User: The target is the type IV secretion system putative lipoprotein virB7, from unclassified Bacteroidota.

Target sequence: MNRITFLAFAIFALTSCQSDSAKEIPAGVISRDSMVKIMADVHIAEARIQISDIRNSNPALKNTYIQEVLRRAGTDTARFNFSFKYYSGNPERFASMYEEVIIEISKKQAKQ

Starting nanobody, numbered sequentially along the chain: EVQLVESGGGLVQAGGSLRLSCVASGITFPTLAQAWYRQPPGNERDWVATITTFMPVDADSVKGRFTVSRDNAKNTLYLQMNSLEPEDTATYYCWDFQRKIWGQGTLVTVSS

Co-folded model of the target and the binder:
Amino acid sequence: MNRITFLAFAIFALTSCQSDSAKEIPAGVISRDSMVKIMADVHIAEARIQISDIRNSNPALKNTYIQEVLRRAGTDTARFNFSFKYYSGNPERFASMYEEVIIEISKKQAKQ
Amino acid sequence: EVQLVESGGGLVQAGGSLRLSCVASGITFPTLAQAWYRQPPGNERDWVATITTFMPVDADSVKGRFTVSRDNAKNTLYLQMNSLEPEDTATYYCWDFQRKIWGQGTLVTVSS
Repeated sequence: MNRITFLAFAIFALTSCQSDSAKEIPAGVISRDSMVKIMADVHIAEARIQISDIRNSNPALKNTYIQEVLRRAGTDTARFNFSFKYYSGNPERFASMYEEVIIEISKKQAKQ
Repeated sequence: EVQLVESGGGLVQAGGSLRLSCVASGITFPTLAQAWYRQPPGNERDWVATITTFMPVDADSVKGRFTVSRDNAKNTLYLQMNSLEPEDTATYYCWDFQRKIWGQGTLVTVSS
């Protein structure tokens, strides 16, 4: 009785794919973790502008304030928009990012 | 329970325009981000445009032709579609990133 029946196990172990495509982001895209923190800061700034400007709404002041938030985070409008476009294209991944954005907003508010 | 209902689809000639609506009901917290996706016949669901409380962004394939907007008082997301092409033929879905829900979709057919 020949015992060569175990050769099939090695073949399937070698066909397990390691996907590393989810780990790579295009050049110029803000990292996921940084993007979550920046988006949280932008949402907080947007909310504060709306509260502060109830009587004197000014879209130009809103844009300037958002640009300053981005500058303090080490980015700019062009790079932020480019990164936002990249992340928002995947519904489940961007939804997962928004769970983290909400947590980050809560953390920043709790320090008050 | 939160529901999203799309409307405004139909048959339109190439070069024409349509405005899609997505009405949200059952909302208990403010919406931070929503998007439009489309599924061409026999294909995967593709991203069209995203809007947050602070900015809109769209896919390159619809840049300059489609405009996403929101009426926060009505909890309604809009997609204004101009210069329609037969390649825009698809079922259009709205998506809520925080609640992770889809609408049922509205069919857009663009005839040549």

Expert: Every structure and binding call here comes from prediction, and none from measurement.

User: In the binder's CDR1, L32 rests on target H43 and Y98, and A33 on Y98. In CDR3, F97 covers target P91, F94 and A95. With L32T+A33G+F97S, does the modelled hold differ?

Expert: Yes, it is predicted to weaken greatly, with no reliable placement on the target. All three changes remove nonpolar surface, which probably costs packing, though their shares can't be separated. The starting design remains the parent, the best so far.

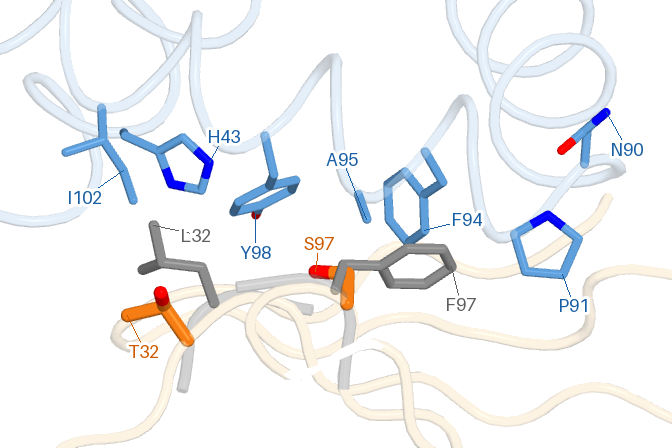
F97S and L32T near target H43, P91, F94 and Y98, with old side chains gray, new ones orange and target residues blue. Only one of the repeated predictions is pictured each time, with dashes for its possible hydrogen bonds; only those that persist from model to model count as bonds in the text.

User: Binder F54, in CDR2, sits against target V42, H43, F80 and F84, while CDR3's K100 touches target A95 and pairs with E99. Would F54A+F97L+K100R bind weaker or stronger than the parent?

Expert: Weaker, the prediction says, so it is set aside. A54 makes no lasting contact, L97 meets target A95 and Y98, and R100 keeps lysine's partners while hydrogen bonding to target S96. The binder shifts, and its L32 loses contact. Removing the ring at 54 is a plausible cause, but it isn't isolated.

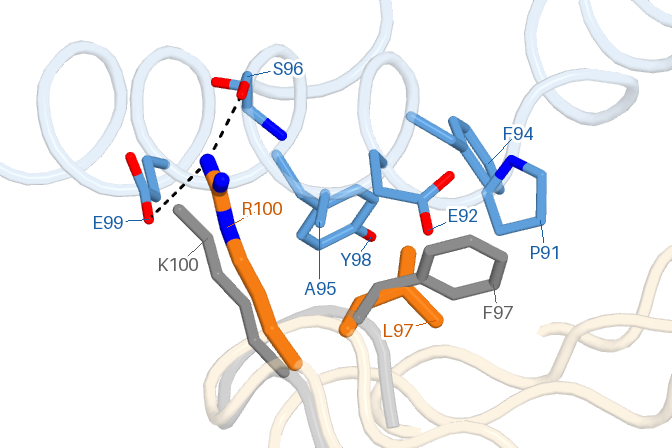
K100R and F97L beside target A95, S96, Y98 and E99.

User: Is binding lost with F97N alone, replacing the ring on target P91, F94 and A95?

Expert: No, predicted binding is about the same, and the parent stays. N97 lies against target F94 and A95 and hydrogen bonds to their backbone, while binder Y37 and W95 lose their hydrogen bonds to the target backbone. The gains and losses may roughly cancel.

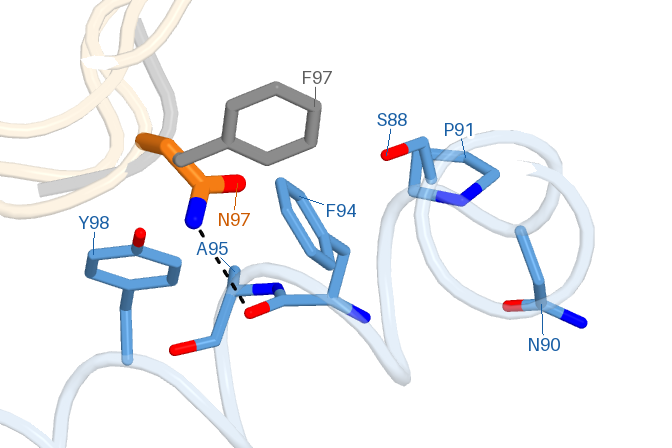
F97N with target P91, F94 and A95.

User: In CDR2, binder T50 touches target F84 and S88, and V57 touches F84 and K85. Binder L32 lies on target H43 and Y98. True or false: L32I+T50V+V57S would cost binding.

Expert: True, the predicted loss is large, and no dependable complex emerges. Serine offers less to the target's F84 ring, valine lacks threonine's hydroxyl, and isoleucine branches closer to the backbone than leucine. Any of these could matter.

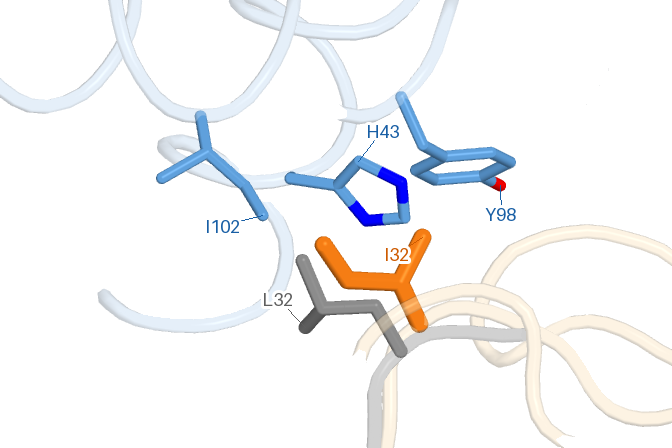
L32I near target H43, Y98 and I102.

User: Binder T52, in CDR2, contacts target F84, and D58 has a backbone hydrogen bond with target K85. Say we engineer T52E+D58S+F97E, also replacing the ring on target F94 and A95. Gain, loss or no real change?

Expert: A large predicted loss, with the binding position left uncertain. Both glutamates would face largely nonpolar surface, where shedding water from a charge is costly. That is a likely explanation, though D58S may contribute.

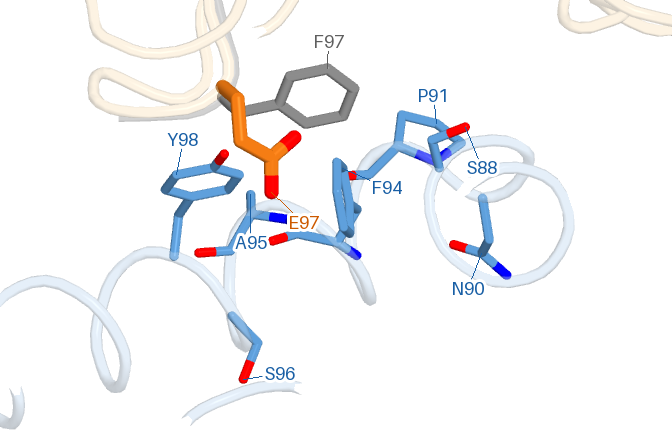
F97E laid onto the parent's pose, near target P91, F94 and A95.

User: CDR2's T53 touches and hydrogen bonds to target H43. Can you tell me whether T53P+F97N+K100R, which also alters the contacts with target A95 and E99, damages the interface?

Expert: No, it is predicted to benefit binding, and this candidate becomes the parent. P53 nestles against target H43 and E46, N97 hydrogen bonds to the backbone of target A95, and R100 forms salt bridges with target E92 and E99. Binder L32 also reaches target I102. Proline may steady the loop and arginine may span the acidic patch better. F97N alone was neutral, but the credit can't be assigned further.

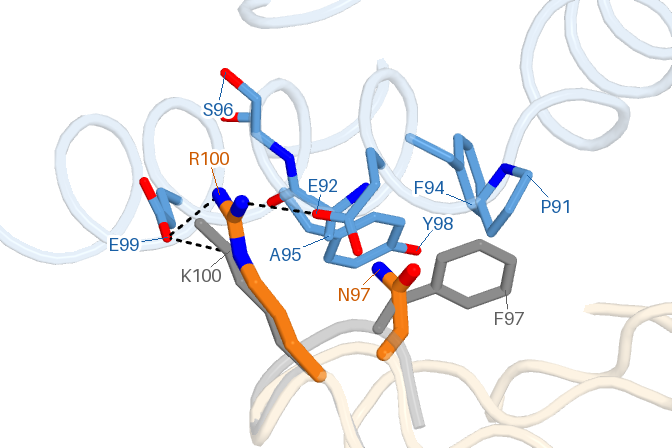
F97N and K100R near target E92, F94, A95 and E99.

User: Binder D58 now only grazes target K85, binder Q98 grazes target I102, and N97 sits on target F94 and A95. If we swap in D58N+N97D+Q98I, does the binder hold on any differently?

Expert: Yes, its predicted hold is far weaker, and no clear binding arrangement appears. N97D is a suspect, since a charged aspartate can't donate a hydrogen bond to a backbone carbonyl as asparagine can. The other changes aren't cleared.

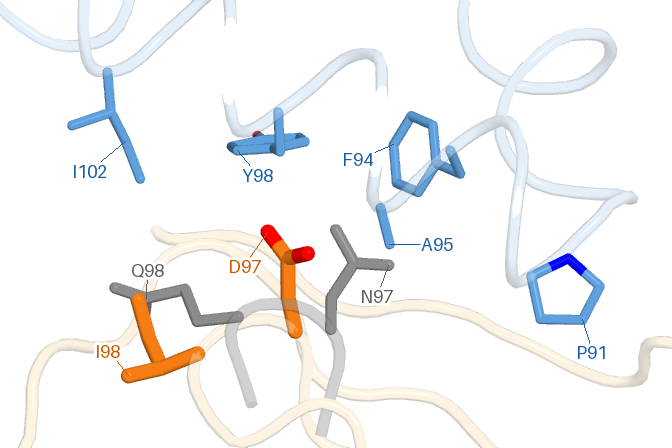
N97D and Q98I overlaid on the parent's pose, near target F94, A95 and I102.

User: Binder T52 leans on target F84. Would T52V bind weaker or stronger?

Expert: Weaker, by the prediction, so this parent keeps threonine. V52 retains target F84 and adds Y98, which looks suitable for a nonpolar side chain. The contacts don't explain the decline.

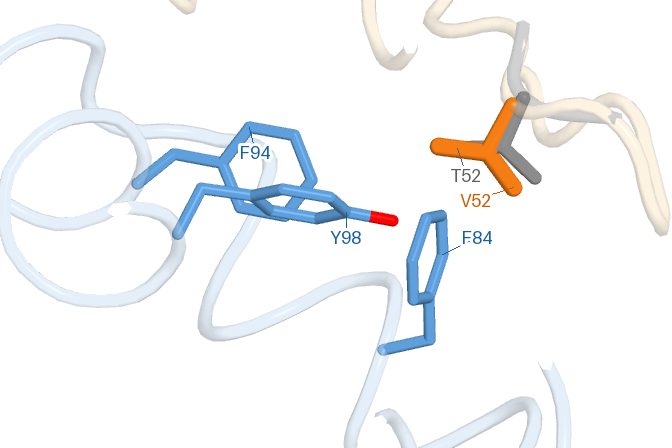
T52V beside target F84, F94 and Y98.

User: Binder F54 fills the space among target V42, H43, F80 and F84. Is binding lost with F54V?

Expert: Yes, predicted binding declines sharply, leaving no trustworthy pose. This single change shows how much the model depends on F54. Valine is nonpolar too, but probably too short to fill a site lined with rings, consistent with alanine losing contact there.

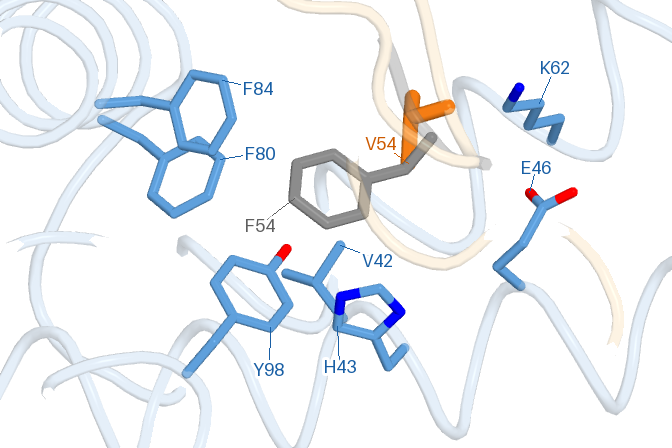
F54V placed on the parent's pose, among target V42, H43, F80 and F84.

User: CDR2's A59 has no regular target contact, N97 bonds to the target's A95 backbone, and R100 pairs with target E92 and E99. True or false: A59L+N97H+R100Q would cost binding.

Expert: True, a great deal in the prediction, which can't settle on a complex. Glutamine gives up the charge that suits the target's glutamates, and histidine may not reproduce asparagine's bonding geometry. The role of A59L is unclear.

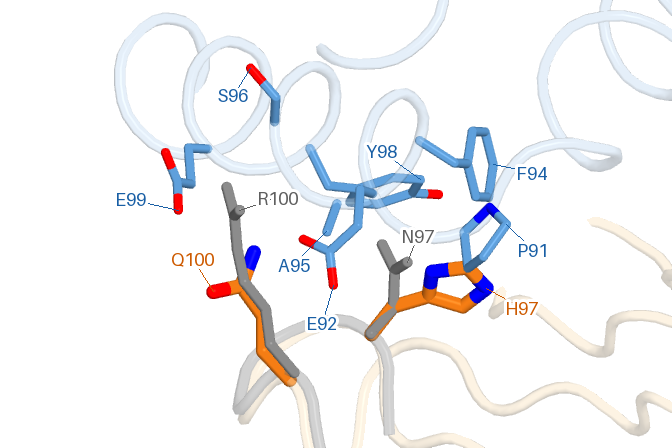
N97H and R100Q on the parent's pose, near target E92, A95 and E99.

User: CDR2's M55 touches target F80, N81 and F84. Say we make M55L+N97F+R100K, also restoring the original residues facing target A95 and E99. Gain, loss or no real change?

Expert: A large predicted loss, without a credible placement. F97 and K100 were both accommodated in the starting design, so neither is inherently unsuitable. The trouble may lie in combining these changes with binder P53, but there are no contacts to confirm that.

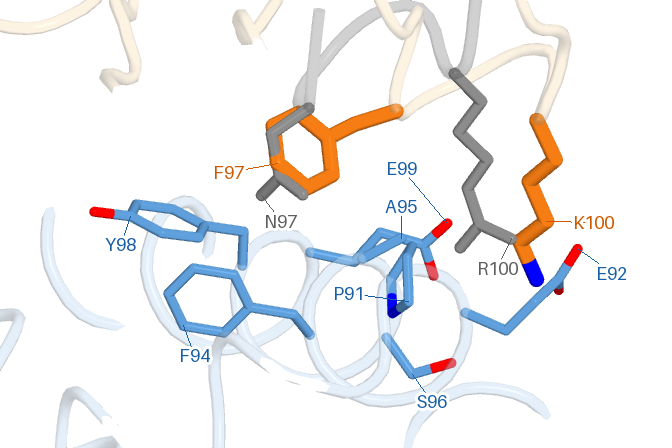
N97F and R100K near target P91, F94, A95 and E99.

User: Binder V57 rests on target F84 and K85, A59 stays clear of the target, and R100 pairs with target E92 and E99. Does V57G+A59E+R100Y damage the interface?

Expert: Yes, predicted binding suffers badly, and the docking is unresolved. Glycine removes a packing side chain and may loosen CDR2, while tyrosine can't form salt bridges. Either could explain it, and A59E isn't tested separately.

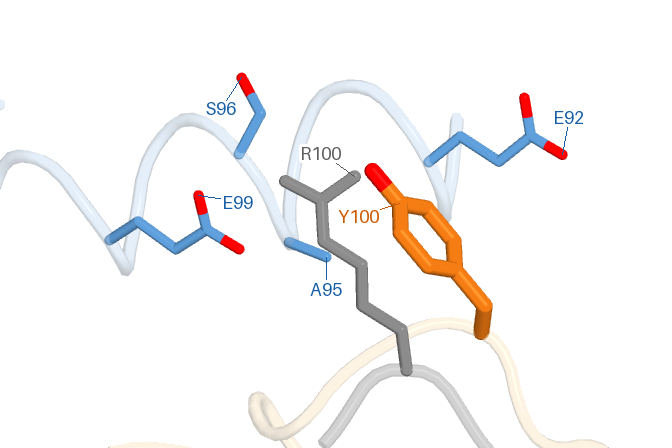
R100Y beside target E92, A95, S96 and E99.

User: Binder P56, in CDR2, makes no consistent contact with the target. With P56T, does the hold differ?

Expert: Yes, it is predicted to hold on better, and P56T joins the parent. T56 stays off the target too, but binder D58 regains its backbone hydrogen bond with target K85, while binder W47 loses touch with target S88. The benefit is probably indirect: releasing proline's constraint may let the neighbouring backbone settle more favorably.

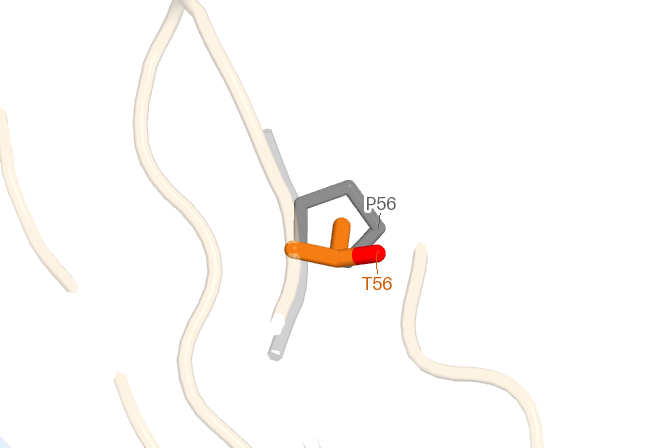
P56T, with no target residue close enough to be drawn.

User: Binder T52 touches target F84, M55 touches target F80, N81 and F84, and D58 bonds through its backbone to target K85. Would T52V+M55L+D58Y bind weaker or stronger?

Expert: Stronger, the prediction says, making this the new parent. V52 contacts target F84 and Y98, L55 keeps N81 and F84, and Y58 preserves the backbone bond, which needs no particular side chain. Binder T50 gains a hydrogen bond to target S88. T52V alone hurt an earlier parent, and M55L appeared in a losing candidate, so their effects may depend on the surrounding loop. No single change earns the credit.

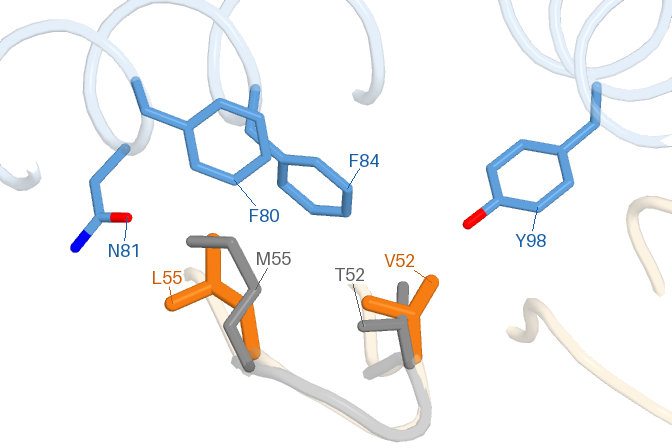
M55L and T52V near target F80, N81, F84 and Y98.

User: In CDR3, W95 rests on target P91, N97 bonds to the backbone of target F94 and A95, and R100 pairs with target E99. Is binding lost with W95V+N97M+R100D?

Expert: Yes, predicted binding drops steeply, and no convincing complex forms. Valine shrinks the surface offered to target P91, methionine lacks the bonding amide, and aspartate would face a like charge at target E99. The damage may well be shared.

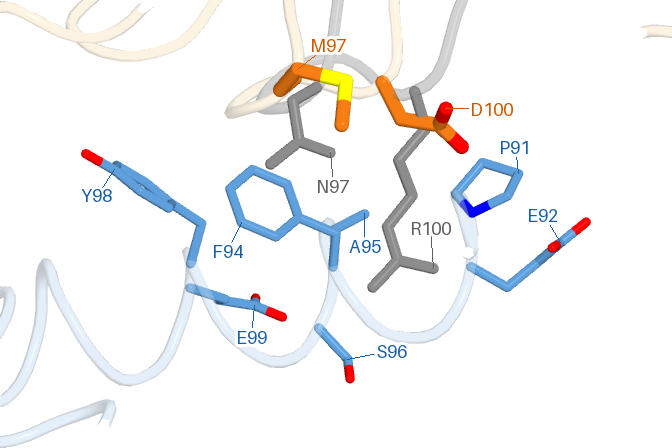
N97M and R100D near target F94, A95 and E99.

User: Binder L32 contacts target H43, Y98 and I102, P53 contacts target H43 and E46, and R100 pairs with target E99. True or false: L32M+P53G+R100F would cost binding.

Expert: True, the computed loss is large, with the pose in doubt. Methionine and glycine are more flexible than the residues they replace, and phenylalanine removes the positive charge. Looser loops and a missing salt bridge are plausible reasons.

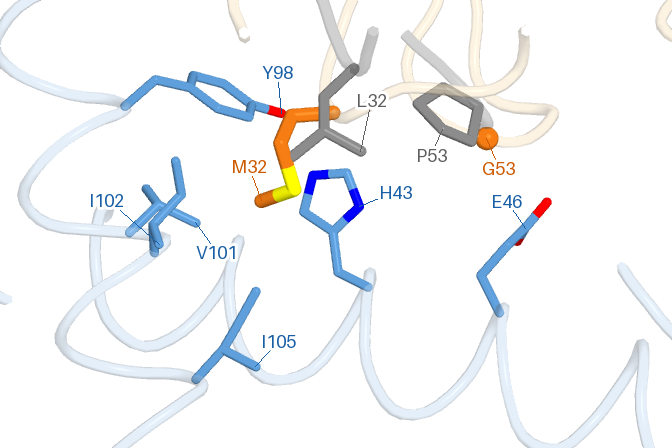
L32M and P53G near target H43, E46, Y98 and I102.

User: Binder R100 lies on target A95 and pairs with E99. Say we make R100K alone. Gain, loss or no real change?

Expert: No real predicted change, so the parent keeps arginine. K100 makes the same contacts, suggesting that a long, positively charged side chain matters more than which one it is.

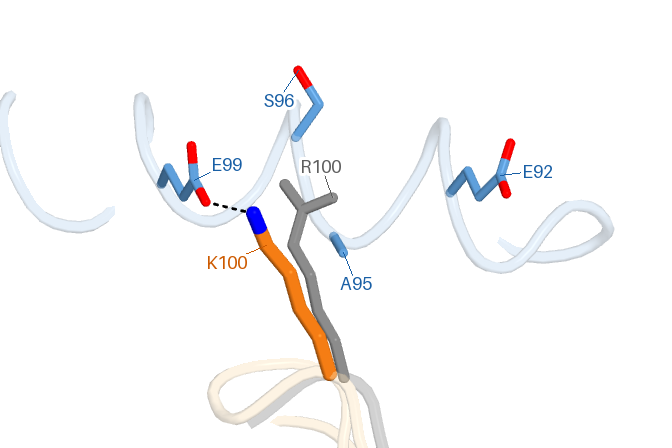
R100K beside target E92, A95, S96 and E99.

User: Binder L32 lies on target H43, Y98 and I102, F54 among target V42, H43, F80 and F84, and R100 against target E99. Does L32F+F54L+R100P damage the interface?

Expert: Yes, binding is expected to suffer greatly, and the binder can't be placed with confidence. Leucine may underfill the site at 54, phenylalanine may crowd the one at 32, and proline removes the charge at 100 while constraining the backbone. Their effects can't be told apart.

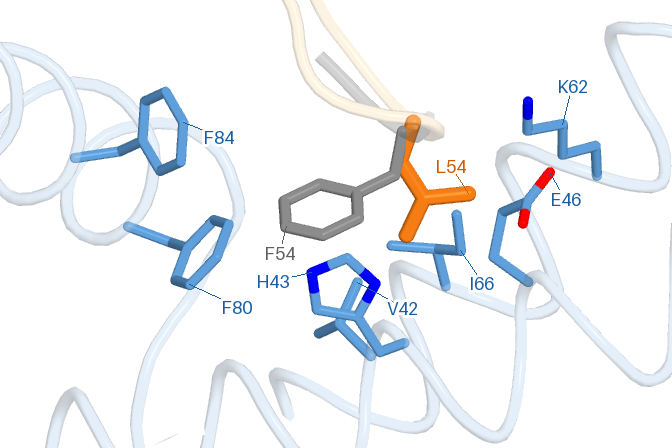
F54L superimposed on the parent's pose, among target V42, H43, F80 and F84.

User: Which design is best overall?

Expert: The parent carrying T52V+T53P+M55L+P56T+D58Y+F97N+K100R. It is predicted to bind far better than the start, with a confidently modelled interface.

Its sequence: EVQLVESGGGLVQAGGSLRLSCVASGITFPTLAQAWYRQPPGNERDWVATIVPFLTVYADSVKGRFTVSRDNAKNTLYLQMNSLEPEDTATYYCWDNQRRIWGQGTLVTVSS

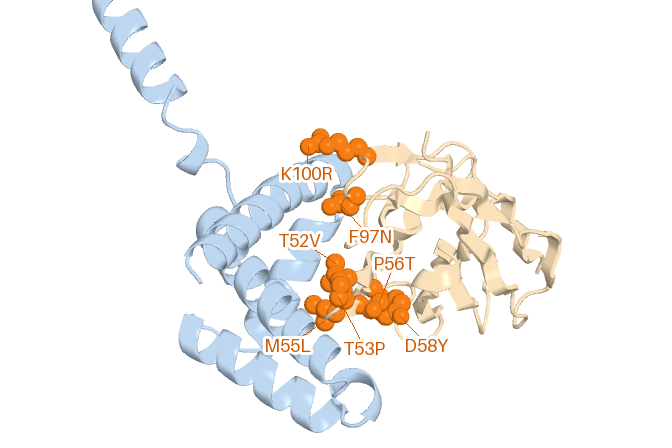
The whole final complex, with the target pale blue, the binder pale orange and side chains that differ from the start as orange spheres.

User: What does this target want from a binder?

Expert: The predictions favor nonpolar cover over its helices, with polar partners in specific places. The clearest preference is for a large ring at binder 54, where phenylalanine meets target V42, H43, F80 and F84. Around it, binder T50, V52, L55 and V57 cover target F84, P53 meets target H43 and E46, and L32 spans target H43, Y98 and I102. Threonine is favored over proline at binder 56, apparently for loop shape.

In CDR3, the predictions accept phenylalanine or a backbone-bonding asparagine at 97, depending on context, and favor lysine or arginine at 100, opposite target E99. Binder W95, with framework Y37 and W102, covers target P91, while binder D60 pairs with target K85, though these contacts are never tested singly.

The predictions argue most directly against shrinking binder F54. They also caution against acidic residues at binder 52, 97 or 100, losing the positive charge at 100, and replacing L32 or V57, although that evidence comes only from combined changes.